**Biochemist:** The target is an alphaproteobacterial peptide methionine sulfoxide reductase, and the binder is a nanobody.

Target sequence: MQAFLDRFLALPAGYSEGQYGGRRYGVSVSSSADGRRRKLYAEELGGKDHVSLNLYFLASGKPLLKPCETPQARVIDFVMGFKPAP

Starting nanobody: QLQLVESGGGLVQPGGSLRLSCEASGSISSIVYIAWYRQAPGKQRELVAWITSLGATNYADSVKGRFTISRDNAKNTVYLQMNSLRPEDTAIYYCAALTVSGGELEMHWGKGTPVTVSS

Where is the site?

**Structural biologist:** It spans helices carrying target F4, R7, D77 and M80, and a strand around L65. Every structure and outcome here is a computed prediction, with no measurement behind it. Numbering is sequential along each chain.

**Biochemist:** Does M107V, in CDR3, weaken or strengthen the association?

**Structural biologist:** It is predicted to do neither. Both side chains only graze target Q2. The starting design remains the parent, on which the next variant is built.

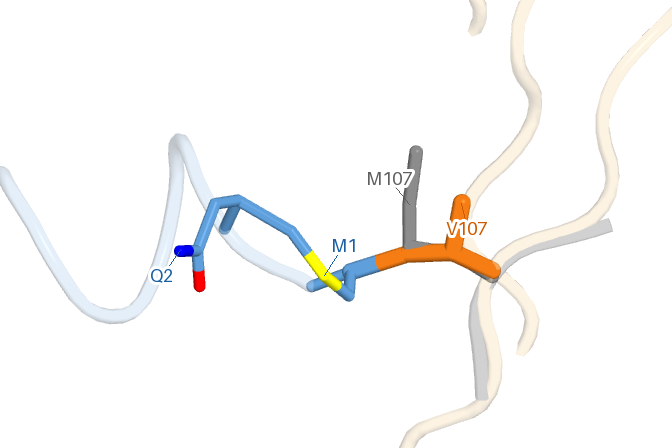
M107V near target M1 and Q2, with the old side chain gray, the new one orange and target residues blue. Dashes in these pictures mark polar contacts in a single prediction; some don't hold up in repeat predictions, and the text doesn't count them.

**Biochemist:** Can I order N58D without losing binding?

**Structural biologist:** Yes, predicted binding improves. This CDR2 asparagine only brushes target M80 and K83, whereas aspartate forms a salt bridge with K83, which probably explains the gain. This becomes the parent.

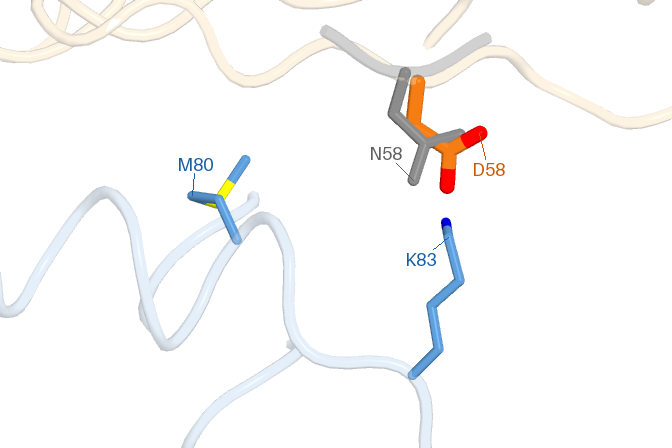
N58D beside target M80 and K83.

**Biochemist:** Does L54K, in CDR2, make the binder less effective?

**Structural biologist:** Yes, far less in the prediction. Leucine rests against target A73, R74 and D77. Lysine keeps the D77 contact but brings a positive charge close to R74, and some CDR3 contacts disappear. Repulsion may contribute in this parent.

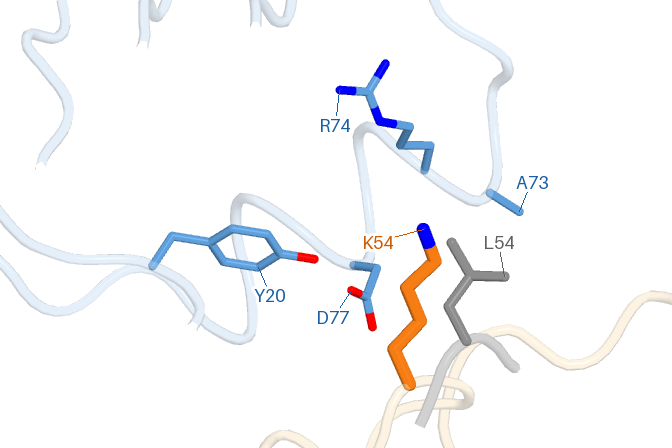
L54K among target Y20, A73, R74 and D77.

**Biochemist:** Does I28T strengthen or weaken binding?

**Structural biologist:** Neither, as modelled. This CDR1 position makes no lasting target contact with either side chain, and the parent stays.

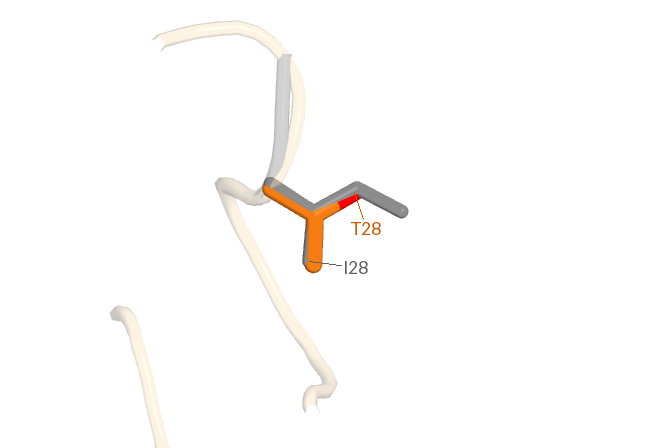
I28T, with no target residue close enough to draw.

**Biochemist:** Can I expect to keep binding with W50F/L54M/G55R/M107Y?

**Structural biologist:** Yes, predicted binding holds steady. In CDR2, phenylalanine still lies against target R7 and M80, methionine keeps R74 and D77 but loses A73, and arginine only skims D77. The CDR3 tyrosine keeps the contact with target Q2. Much of the packing survives, though individual effects could cancel. None of these is carried forward.

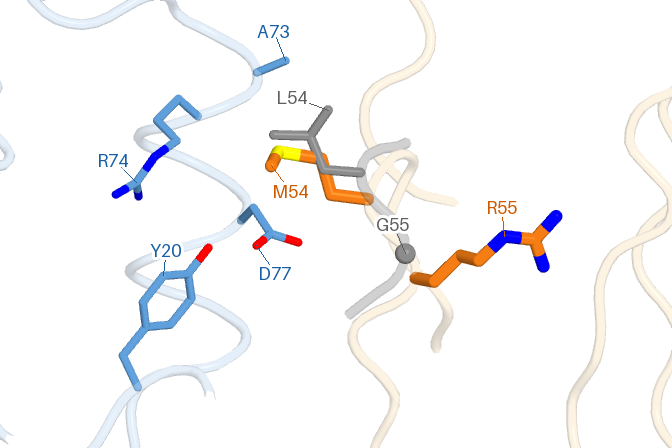
L54M/G55R near target Y20, A73, R74 and D77.

**Biochemist:** Is the binder less effective with L105N?

**Structural biologist:** Yes, it is predicted to be much less effective. This CDR3 leucine nestles among target F4, L5, P63 and L65, a hydrophobic patch that probably suits a polar amide poorly. The variant cannot be placed reliably, so its contacts are unknown.

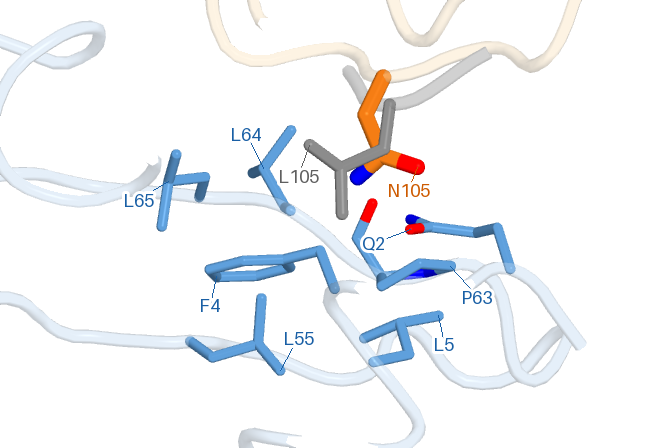
L105N laid onto the parent's pose, near target F4, L5, P63 and L65.

**Biochemist:** Which way does L54A move the association?

**Structural biologist:** It greatly weakens the predicted association, leaving no trustworthy pose. Alanine is presumably too short to replace leucine's packing across target A73, R74 and D77.

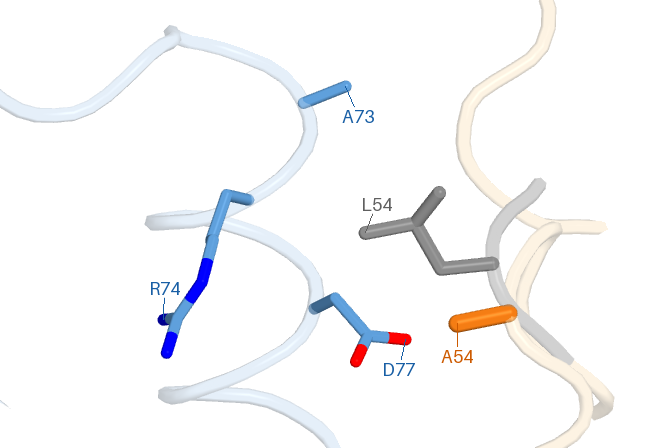
L54A beside target A73, R74 and D77.

**Biochemist:** Could I order T52I and retain binding?

**Structural biologist:** No, predicted binding drops sharply. This CDR2 threonine hydrogen-bonds to target D77 and sits against D77 and M80. The variant's placement is uncertain, but swapping a hydroxyl for nonpolar bulk beside a carboxylate is a plausible cause.

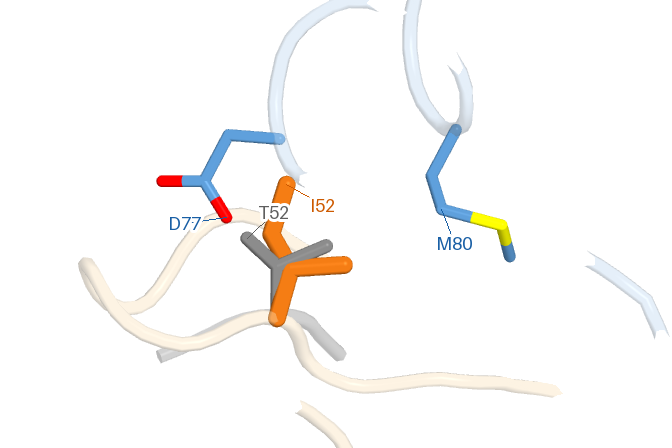
T52I beside target D77 and M80.

**Biochemist:** Does A56N, in CDR2, render the binder less effective?

**Structural biologist:** No, more effective, by prediction. Alanine's backbone hydrogen bond to target D77 gives way to glancing contacts with Y20, D77 and G81, so the contacts don't explain the gain. This is the new parent, carrying A56N/N58D.

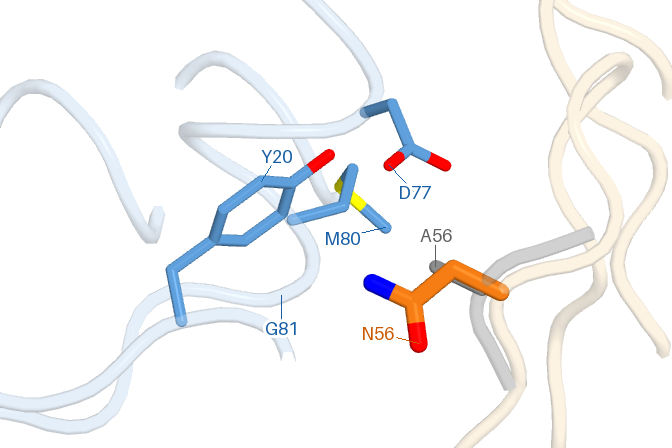
A56N among target Y20, D77, M80 and G81.

**Biochemist:** On this parent, does L54K weaken or strengthen binding?

**Structural biologist:** It again weakens predicted binding severely. Lysine gives up leucine's packing against target A73 and R74, keeps D77, and puts like charges together at R74. New contacts elsewhere apparently don't compensate.

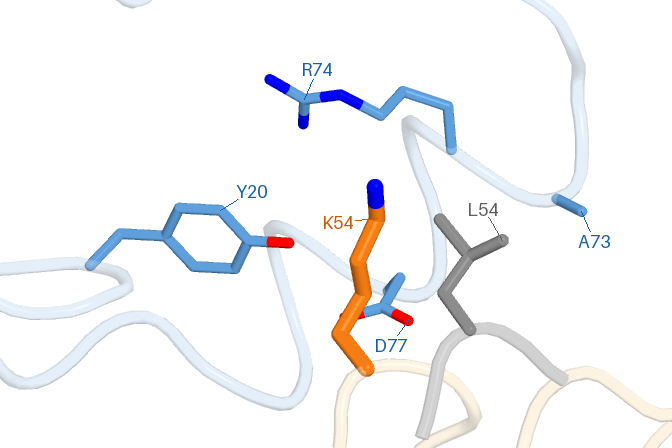
L54K near target Y20, A73, R74 and D77.

**Biochemist:** Can I use N56I without sacrificing binding?

**Structural biologist:** No, binding is expected to drop. Isoleucine packs against target Y20 and D77, which asparagine only brushes, so closer contact alone isn't enough. A bulky nonpolar group may be unwelcome beside that aspartate. The parent keeps N56.

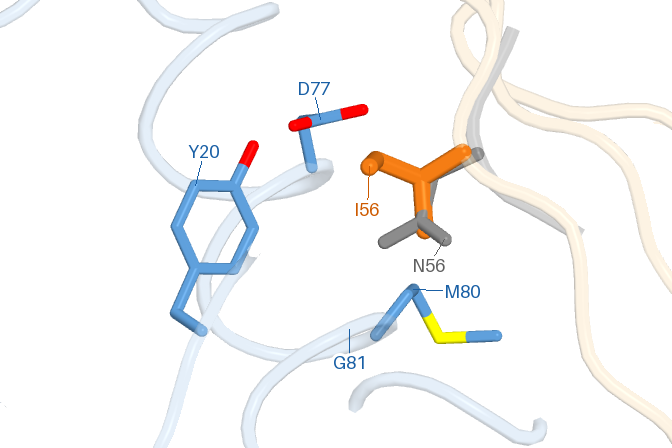
N56I among target Y20, D77, M80 and G81.

**Biochemist:** Does G102R, in CDR3, reduce the binder's effectiveness?

**Structural biologist:** No, it is modelled as about equally effective. Glycine and arginine both scarcely reach target L64, and the parent is unchanged.

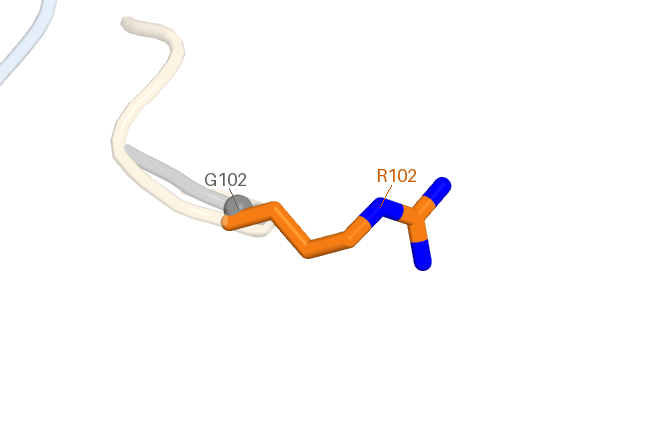
G102R, with no target residue near enough to show.

**Biochemist:** Does W50Y/L54K/G102R/E106Y weaken or strengthen the association?

**Structural biologist:** It strengthens it in the prediction, and becomes the parent. Binder Y50 preserves tryptophan's packing against target R7 and M80, and hydrogen-bonds to R7 and the M80 backbone. Binder K54 still sits near target R74, binder R102 grazes target L64 and Q72, and CDR3 position 106 still lacks a steady contact. CDR1 gains packing, while binder D58 loses its bridge to target K83 and binder T52 its packing against target D77.

This variant alone can't apportion credit. It does show that a replacement harmful by itself, L54K, can be tolerated in combination.

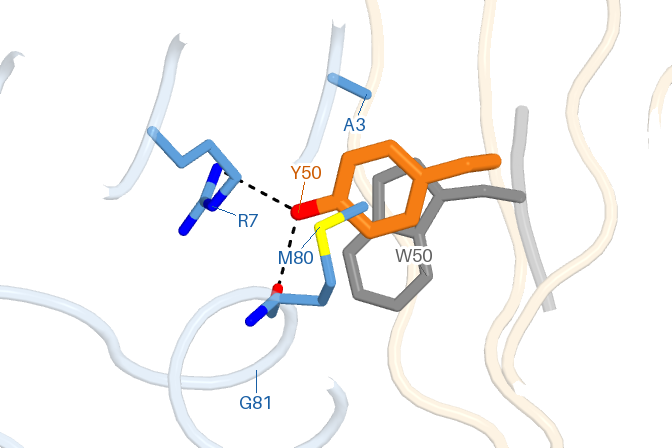
W50Y beside target A3, R7, M80 and G81.

**Biochemist:** Can I order E104I without losing binding?

**Structural biologist:** Yes, computed binding stays about level. The CDR3 glutamate forms a salt bridge with target K62, while isoleucine merely skims K62 and L64, so that bridge seems dispensable. The parent keeps E104.

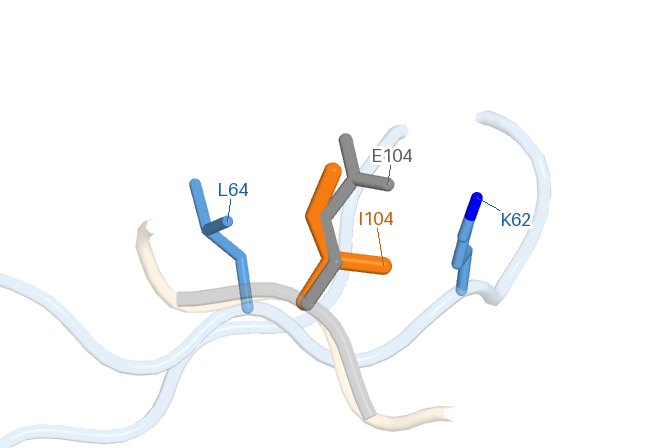
E104I near target K62 and L64.

**Biochemist:** Does G103D make the binder less effective?

**Structural biologist:** Yes, far less, as predicted. This CDR3 glycine's backbone hydrogen-bonds to the target's L65 backbone and to Q72. The variant has no dependable pose, but a side chain may obstruct that close approach or disfavor the loop's shape.

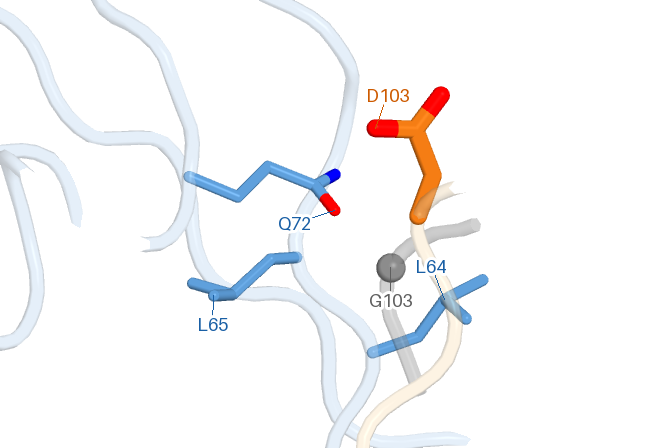
G103D laid onto the parent's pose, near target L64, L65 and Q72.

**Biochemist:** Does the reversion Y50W strengthen or weaken binding?

**Structural biologist:** It weakens predicted binding. Tryptophan keeps the packing against target R7 and M80 and the bond to the M80 backbone, but loses the hydrogen bond to R7. This isolates a contribution from tyrosine, probably through its hydroxyl, and Y50 stays.

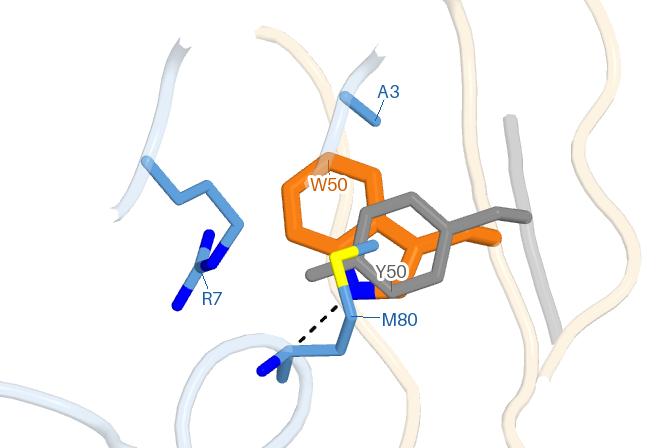
Y50W beside target A3, R7 and M80.

**Biochemist:** Could I order Y33N/T52M/D58G/G103I and keep binding?

**Structural biologist:** No, predicted binding falls steeply, with no reliable placement. In the parent, CDR1 Y33 lies against target A3, I76 and M80, binder T52 hydrogen-bonds to target D77, binder D58 now pairs with target R7, and binder G103 bonds to target L65 and Q72. All are altered together, so no single replacement can be blamed.

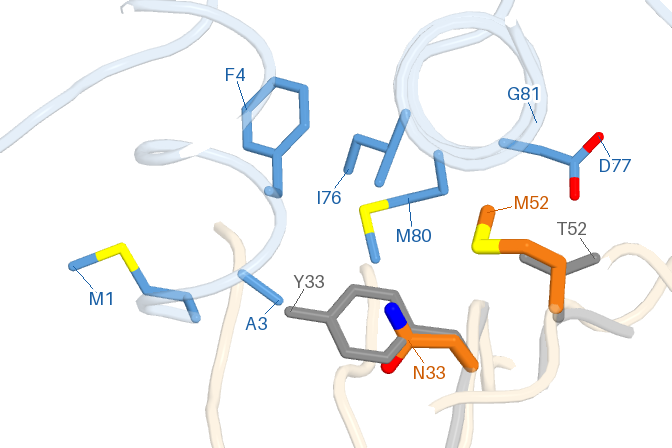
Y33N/T52M laid onto the parent's pose, near target A3, F4, I76, D77 and M80.

**Biochemist:** Which design is best overall?

**Structural biologist:** The one carrying W50Y/L54K/A56N/N58D/G102R/E106Y. Its predicted binding is far better than the starting design's, and its interface is confidently modelled.

Final sequence: QLQLVESGGGLVQPGGSLRLSCEASGSISSIVYIAWYRQAPGKQRELVAYITSKGNTDYADSVKGRFTISRDNAKNTVYLQMNSLRPEDTAIYYCAALTVSRGELYMHWGKGTPVTVSS

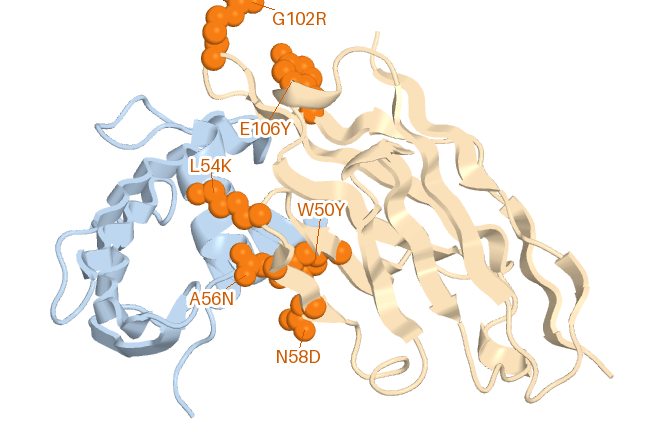
The final complex, with the target pale blue, the binder pale orange and side chains that differ from the start as orange spheres.

**Biochemist:** What does this target want from a binder?

**Structural biologist:** The predictions favor a CDR2 that combines packing with well-placed polar groups: tyrosine at 50 against target R7 and M80, threonine at 52 for target D77, asparagine at 56, and aspartate at 58 within reach of target R7 or K83. Binder position 54 seems to need a long side chain. Leucine serves, while methionine and lysine appear only in combination among the variants that hold up.

In CDR3, they favor glycine at 103 against the target's L65 backbone and leucine at 105 in the hydrophobic patch around target F4. Binder V32, Y33 and V100 cover target I76, though none is varied alone. Binder positions 28, 102, 104 and 107 tolerate the replacements tried.

The predictions argue against isoleucine at binder position 52 or 56, alanine or a lone lysine replacement at 54, aspartate at 103 and asparagine at 105.